Biochemist: The target is a UvrD-helicase domain-containing protein from a Clostridiales bacterium, possibly just one domain: MQQQAHGKTAVLVERIIRIILEKRVDIEKIVVVTFTNAAAKEMKERIQKKIIEKLEDDSLDNMQKSYLRKQLKKLPKANISTLHSYCFKIIRNNFFNLRIKFKHTNRK

The starting binder is a nanobody, numbered sequentially along its chain: EVQLVESGGGLVQAGGSLRLSCVASGIGASIDNMAWYRQPPGNERDWVATIFGDRIVYADSVKGRFTVSRDNAKNTLYLQMNSLEPEDTATYYCWDLYGDIWGQGTLVTVSS

Predicted starting complex, target first:
């Protein structure tokens, strides 16, 4: 049985879900930067968990549920990572426009 | 680092069944929090199902036809696909919840 003990993380997750549902902001446009990979993984896990819980909540209408399913589709593109990982992702995704040669062995 | 390898894809007639496998390996590999996605030809990747602890959630288009299961001894996630339709034709991927780790995909083609 897994314990959930992170109050600050839970508050942030609730805010993120509220933004998605109420302001109709796609998860991929939300950036969350953490100090560690473990914290980023925990954040992503909790966001997915909350979305799944909301999808099984009969009080939500079909449009809200459809939008949440759209967010599950996009969850792999979500920017929830350490700063290093996020910067690397941005550089890689824009490599053509930046004309930067980026060798994978330059830095761990 | 975790590696994911999908297998089990192939050509099947409409109404048929296939079972896909996703083997997770490497340090820290886990199958407790994973998902199946698929990418139909010429379309964007779409969500199929997620396993998250003891909960499993399916996309509406596959509910009742697809079943996710796992074998902890083999560190393998399964997708049992029944009553296949041509619209299920896609490359199927498993995805690790905690990172940007994808398998290489396995192609499923459903002929009418």
């Amino acid at each position: 049985m897994q314990q959930q003990a992170h109050g600050k993380t839970a508050v942030l997750v609730e805010r993120i879900i509220r933004i998605i549902l109420e302001k109709r902001v796609d998860i991929e446009k939300i950036v969350v930067v953490t100090f560690t990979n473990a914290a980023a993984k925990e954040m992503k896990e909790r966001i997915q968990k909350k979305i799944i819980e909301k999808l099984e909540d009969d009080s939500l209408d079909n449009m809200q549920k459809s939008y949440l399913r759209k967010q599950l589709k996009k969850l792999p593109k979500a920017n929830i990572s350490t700063l290093h990982s996020y910067c690397f992702k941005i550089i890689r995704n824009n490599f053509f426009n930046l004309r930067i040669k980026f060798k994978h062995t330059n830095r761990k | 680092e975790v590696q994911l390898v999908e297998s089990g894809g192939g050509l099947v007639q409409a109404g048929g069944s296939l079972r896909l496998s996703c083997v997770a390996s490497g340090i820290g590999a886990s199958i407790d929090n994973m998902a199946w996605y698929r990418q139909p030809p010429g379309n964007e990747r779409d969500w199929v199902a997620t396993i998250f602890g003891d909960r499993i959630v399916y996309a509406d288009s596959v509910k009742g036809r697809f079943t996710v299961s796992r074998d902890n001894a083999k560190n393998t996630l399964y997708l049992q696909m029944n009553s296949l339709e041509p619209e299920d034709t896609a490359t199927y991927y498993c995805w690790d919840l905690y990172g940007d780790i994808w398998g290489q995909g396995t192609l499923v083609t459903v002929s009418s």

Where do they meet?

Structural biologist: On a mostly helical target surface, where Ile52, Leu72, Leu75 and Pro76 lie among charged residues. The nanobody uses CDR2, CDR3 and its framework. All structures and binding effects here are predictions from modelled interfaces, not measurements.

Biochemist: What does p.Phe52Ser + p.Arg55Tyr do in the binder's CDR2?

Structural biologist: It is predicted to be harmful. Phe52 lay against target Glu45, Lys49 and Ile52, while Arg55 formed salt bridges with target Glu53 and Glu56. Without that ring and charge, no reliable pose emerges.

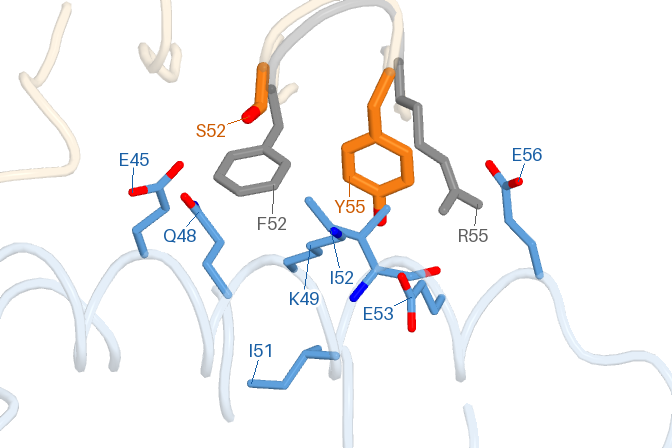
p.Phe52Ser + p.Arg55Tyr overlaid on the earlier pose near target Ile52 and Glu56, with old side chains gray, new ones orange and target residues blue. In every panel, a dashed line is a polar contact in that particular model; the description keeps to bonds found in a majority of the models.

Biochemist: And p.Tyr98Asp + p.Asp100Asn in CDR3?

Structural biologist: The prediction is very harmful. Tyr98 touched target Lys41 and hydrogen-bonded to target Glu45, which might repel aspartate. Neutral asparagine cannot keep Asp100's salt bridge to target Lys44.

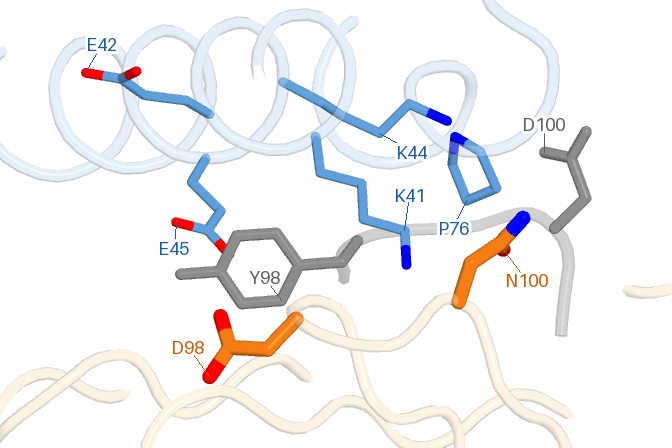
p.Tyr98Asp + p.Asp100Asn near target Lys41, Lys44 and Glu45.

Biochemist: What about p.Arg55Lys + p.Leu97Glu + p.Tyr98Trp?

Structural biologist: They are predicted to be very harmful, leaving the placement uncertain. CDR3's Leu97 rested against target Glu45 and Gln48, so glutamate could bring like charges together, though the other edits may contribute.

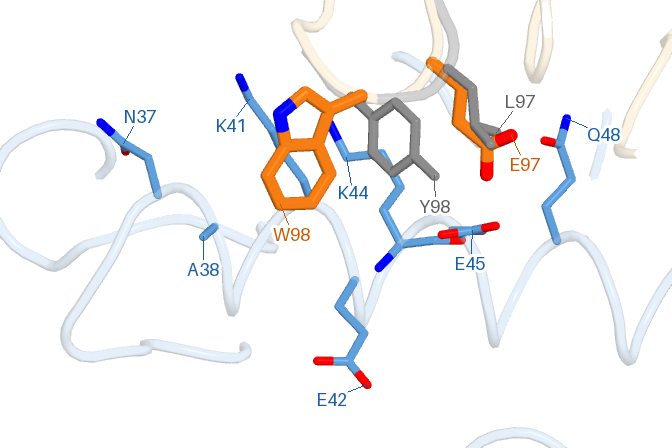
p.Leu97Glu + p.Tyr98Trp overlaid on the earlier pose near target Lys41, Glu45 and Gln48.

Biochemist: How does p.Leu97Trp + p.Asp100Glu fare?

Structural biologist: It is predicted to be harmless, with no real gain, so the starting design remains the current lead. Trp97 keeps target Gln48 and trades Glu45 for Lys44 and Leu75. Glu100 preserves the salt bridge, while binder Phe52 loses target Glu45.

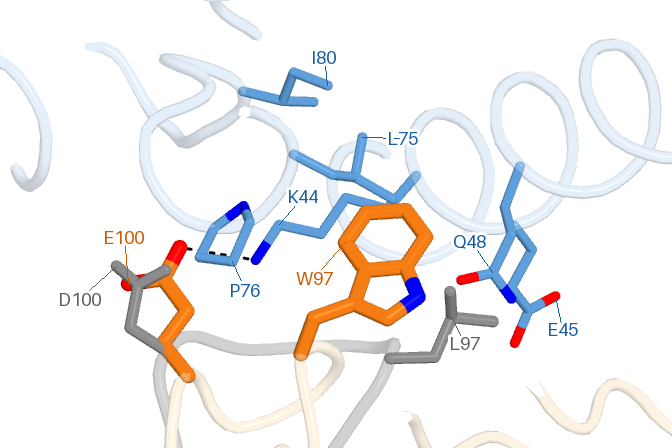
p.Leu97Trp + p.Asp100Glu near target Lys44, Gln48 and Leu75.

Biochemist: And p.Trp95Leu + p.Tyr98Glu?

Structural biologist: Very harmful, the predictions say. CDR3's Trp95 covered target Leu75 and Pro76, a hydrophobic patch leucine may be too small to span. Glu98 would also put an acid near target Glu45.

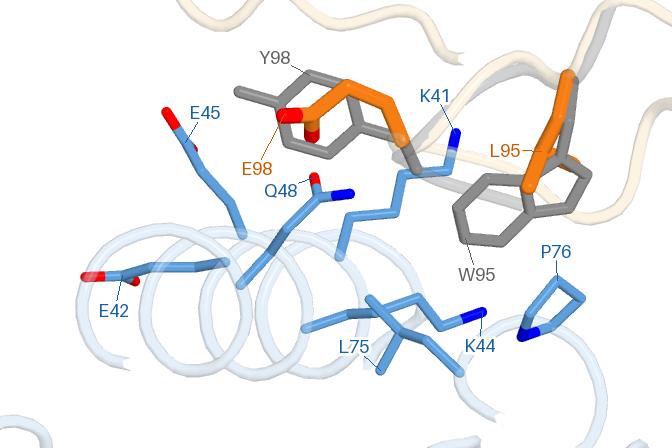
p.Trp95Leu + p.Tyr98Glu overlaid on the earlier pose near target Glu45, Leu75 and Pro76.

Biochemist: What happens with p.Arg55Ser + p.Leu97Thr?

Structural biologist: This candidate is predicted to be very harmful. Serine gives up Arg55's salt bridges, and threonine offers target Glu45 and Gln48 less nonpolar surface than leucine did.

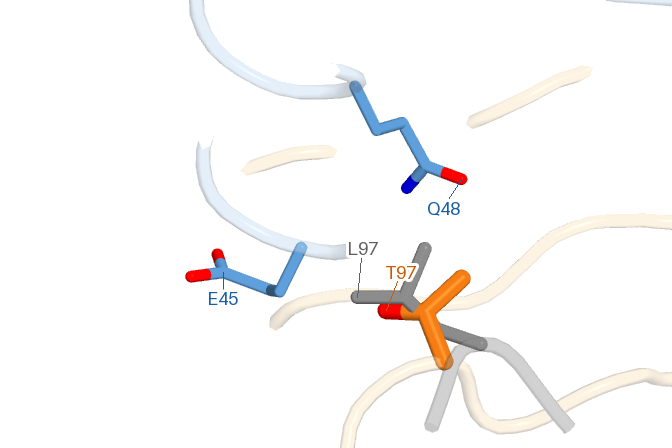
p.Leu97Thr near target Glu45 and Gln48.

Biochemist: And p.Phe52Glu + p.Trp95Leu?

Structural biologist: That pairing is predicted to be very harmful, with no dependable pose. It removes the rings covering target Ile52 and Pro76, and may set an acid against target Glu45.

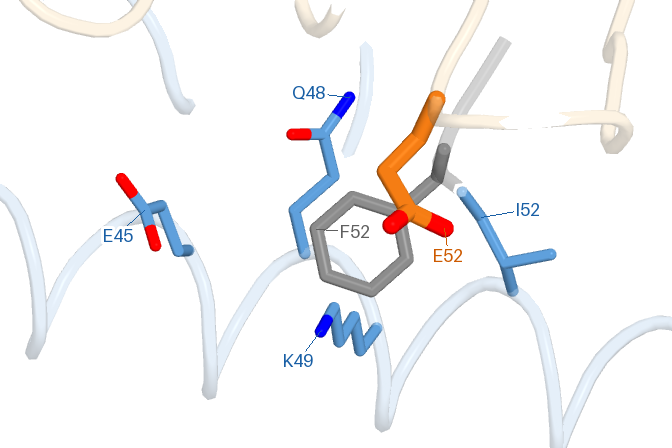
p.Phe52Glu near target Glu45, Lys49 and Ile52.

Biochemist: How about p.Val57Met + p.Tyr98Phe?

Structural biologist: The expected effect is very harmful. Methionine might crowd target Ile52, which CDR2's Val57 touched. Phenylalanine retains a bulky ring without the hydroxyl that could bond to target Glu45. Neither effect is isolated.

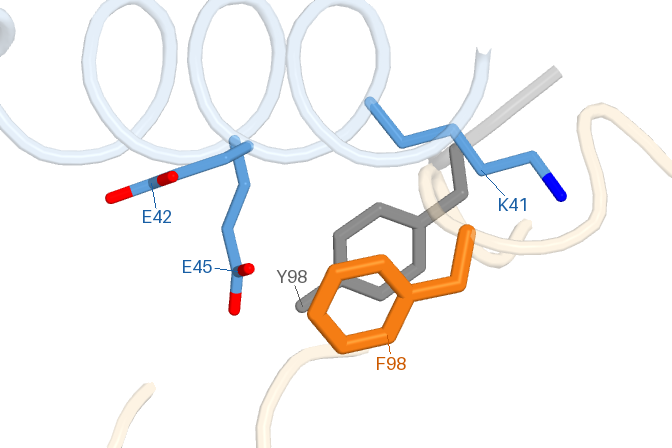
p.Tyr98Phe near target Lys41 and Glu45.

Biochemist: What of p.Phe52Asn + p.Tyr58His + p.Tyr98Val?

Structural biologist: The set is predicted to be helpful and becomes the current lead. Asn52 hydrogen-bonds to target Gln48 while still touching Lys49 and Ile52, and binder Thr50 now reaches Gln48 too. Val98 stays against target Lys41 and Glu45, exchanging tyrosine's hydrogen bond for a backbone bond to target Lys44. CDR2's His58, like the tyrosine before it, only grazes target Arg69. Evidently neither Phe52 nor Tyr98 is indispensable.

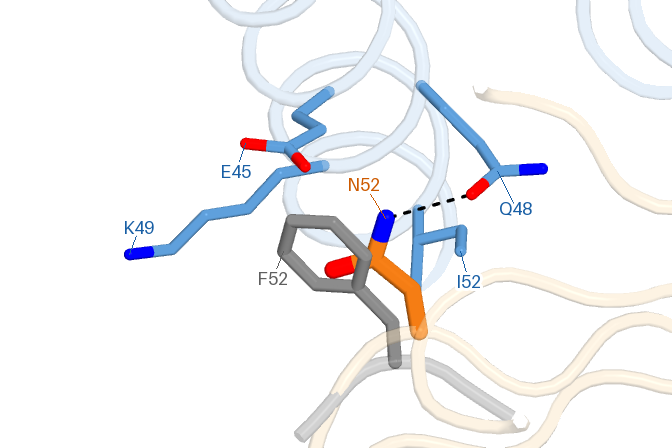
p.Phe52Asn near target Gln48, Lys49 and Ile52.

Biochemist: From there, p.Thr50Phe + p.Asp100Lys?

Structural biologist: It is predicted to be very harmful. CDR2's Thr50 sat against target Gln48 and Ile52, where a rigid ring may not fit. Asp100 now only brushes target Lys44, but lysine there could repel it.

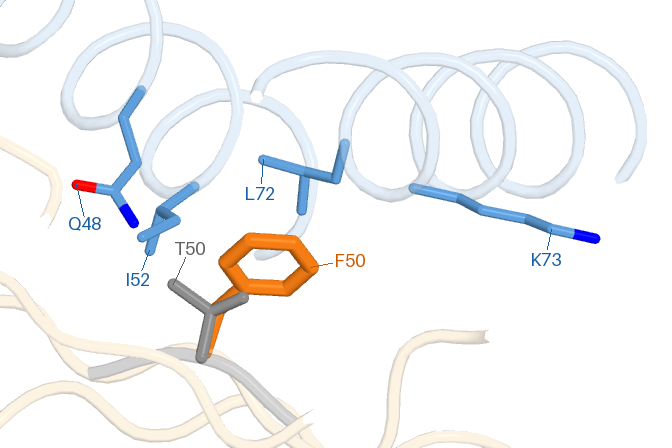
p.Thr50Phe near target Gln48, Ile52 and Leu72.

Biochemist: And p.Asn33Ser + p.Asn52Arg + p.Asp54Ser?

Structural biologist: Together they are predicted to be very harmful. CDR1's Asn33 and CDR2's Asp54 had little or no steady contact. That casts suspicion on Arg52, which replaces Gln48's hydrogen-bond partner with a long cation near target Lys49.

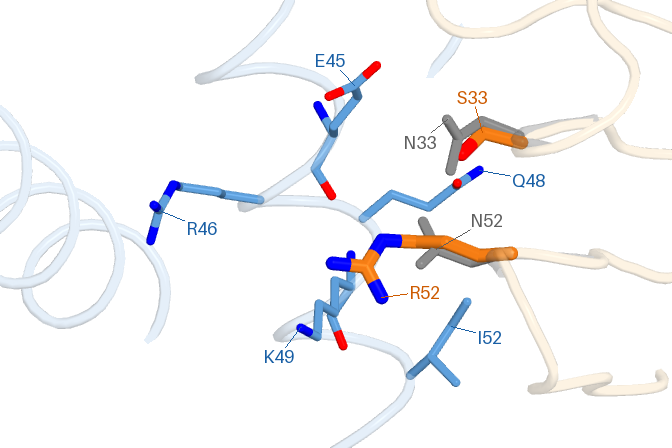
p.Asn33Ser + p.Asn52Arg overlaid on the earlier pose near target Glu45, Gln48 and Lys49.

Biochemist: What does p.Arg55Lys + p.His58Asp + p.Trp95Ile give?

Structural biologist: A very harmful result is predicted. Lysine may not reproduce Arg55's contacts with target Ile52 and Glu56, and isoleucine offers target Leu75 and Pro76 less cover than tryptophan. His58's faint contact explains little.

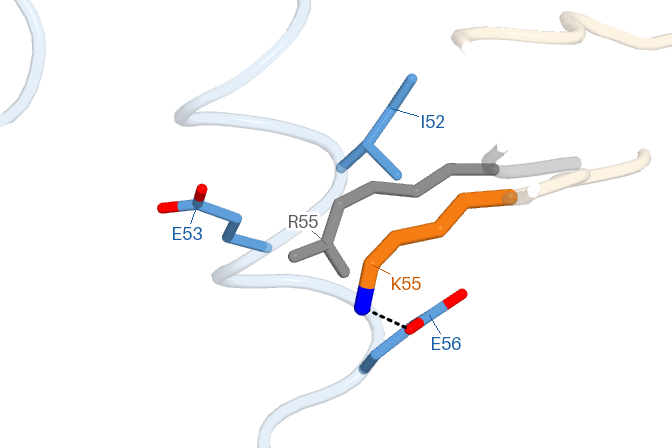
p.Arg55Lys near target Ile52, Glu53 and Glu56.

Biochemist: And p.Ile51Glu + p.Val98Gly?

Structural biologist: This pair is predicted to be helpful and gives the new current lead. Position 51 in CDR2 goes from skimming target Gln48 to no steady contact. Gly98 loses valine's packing but keeps the backbone bond to target Lys44, and binder Leu97 adds another. Binder Tyr37 gains a hydrogen bond to target Lys73's backbone and binder Arg55 packs against target Glu56, although Asn52 loses its bond to target Gln48. Perhaps glycine lets the loop settle better.

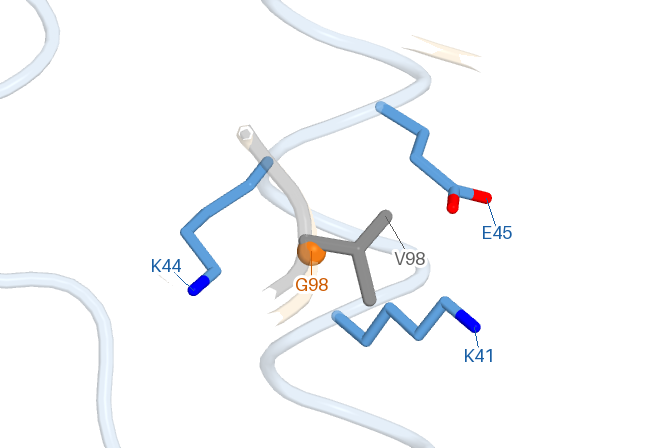
p.Val98Gly near target Lys41, Lys44 and Glu45.

Biochemist: What about p.Leu97Ile + p.Gly98Asp?

Structural biologist: The change is predicted to be very harmful. Both original residues bonded to target Lys44 through the backbone, and Leu97 also touched target Glu45, Gln48 and Leu75. Isoleucine's branching close to the backbone, or the added acid, could disturb that arrangement.

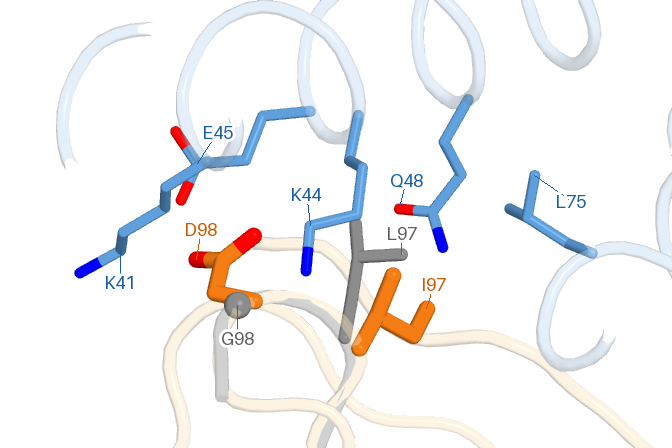
p.Leu97Ile + p.Gly98Asp overlaid on the earlier pose near target Lys44, Glu45 and Leu75.

Biochemist: And p.Asn33Tyr + p.Arg55Glu + p.Gly98Asp?

Structural biologist: Their predicted effect is very harmful, with no settled pose. Glu55 would face target Glu56 with like charge instead of a salt bridge. Tyrosine adds bulk where Asn33 touched target Glu45, and Asp98 adds an acid nearby.

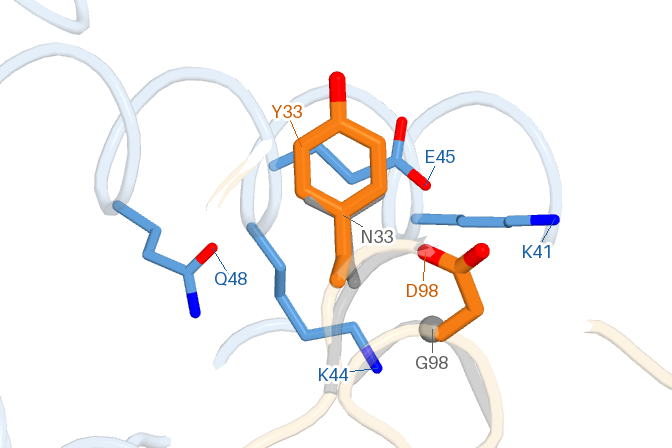
p.Asn33Tyr + p.Gly98Asp overlaid on the earlier pose near target Lys44, Glu45 and Gln48.

Biochemist: How does p.Thr50Leu + p.Leu97Phe do?

Structural biologist: It is predicted to be helpful and becomes the current lead. Thr50 touched only target Gln48, whereas Leu50 also reaches Ile52 and Leu72, plausibly filling a hydrophobic gap. Phe97 lies against target Lys44, Gln48 and Leu75, giving up the Glu45 contact and the backbone bond. Binder Met34 gains a backbone bond to target Gln48. Around target Lys73, binder Glu44 and Asp46 gain packing, while Asp46's salt bridge, Tyr37's hydrogen bond and Trp47's contact disappear.

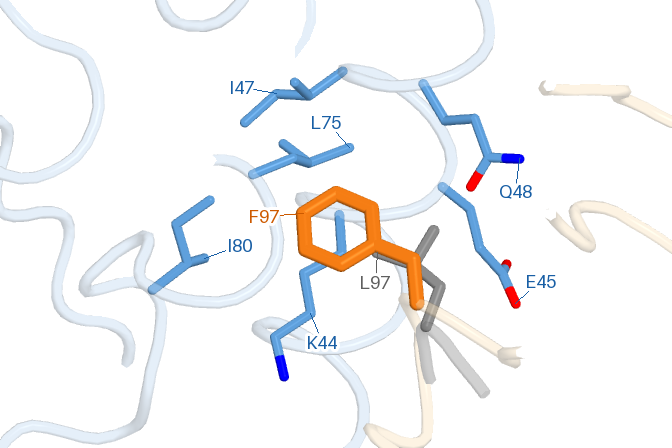
p.Leu97Phe near target Lys44, Gln48 and Leu75.

Biochemist: Which design is best overall?

Structural biologist: That one, predicted to be far better than the start, with a confidently modelled interface. It carries p.Thr50Leu + p.Ile51Glu + p.Phe52Asn + p.Tyr58His + p.Leu97Phe + p.Tyr98Gly: EVQLVESGGGLVQAGGSLRLSCVASGIGASIDNMAWYRQPPGNERDWVALENGDRIVHADSVKGRFTVSRDNAKNTLYLQMNSLEPEDTATYYCWDFGGDIWGQGTLVTVSS

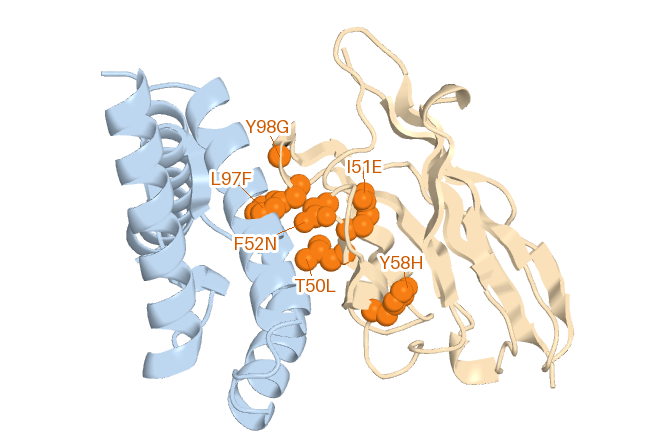
The final complex, with the target pale blue, the binder pale orange and side chains changed from the start as orange spheres.

Biochemist: So what does this target want from a binder?

Structural biologist: The predictions favor covering its hydrophobic residues: binder Leu50 and Val57 on target Ile52, framework Trp47 on target Leu72, and binder Trp95 and Phe97 on target Leu75, with Trp95, Tyr37 and Trp102 meeting target Pro76. Target Gln48 takes backbone hydrogen bonds from binder positions 33, 34 and 51. Complementary charges surround this core, pairing binder Arg55, Asp60 and Glu44 with target Glu56, Arg69 and Lys73, respectively.

They also favor compact, uncharged residues at binder positions 52 and 98, specifically asparagine and glycine. They disfavor replacing Arg55 or Trp95, acids at 97 or 98, either charge at 52, and phenylalanine at 50. Since every candidate combines edits, each single-position preference remains an inference.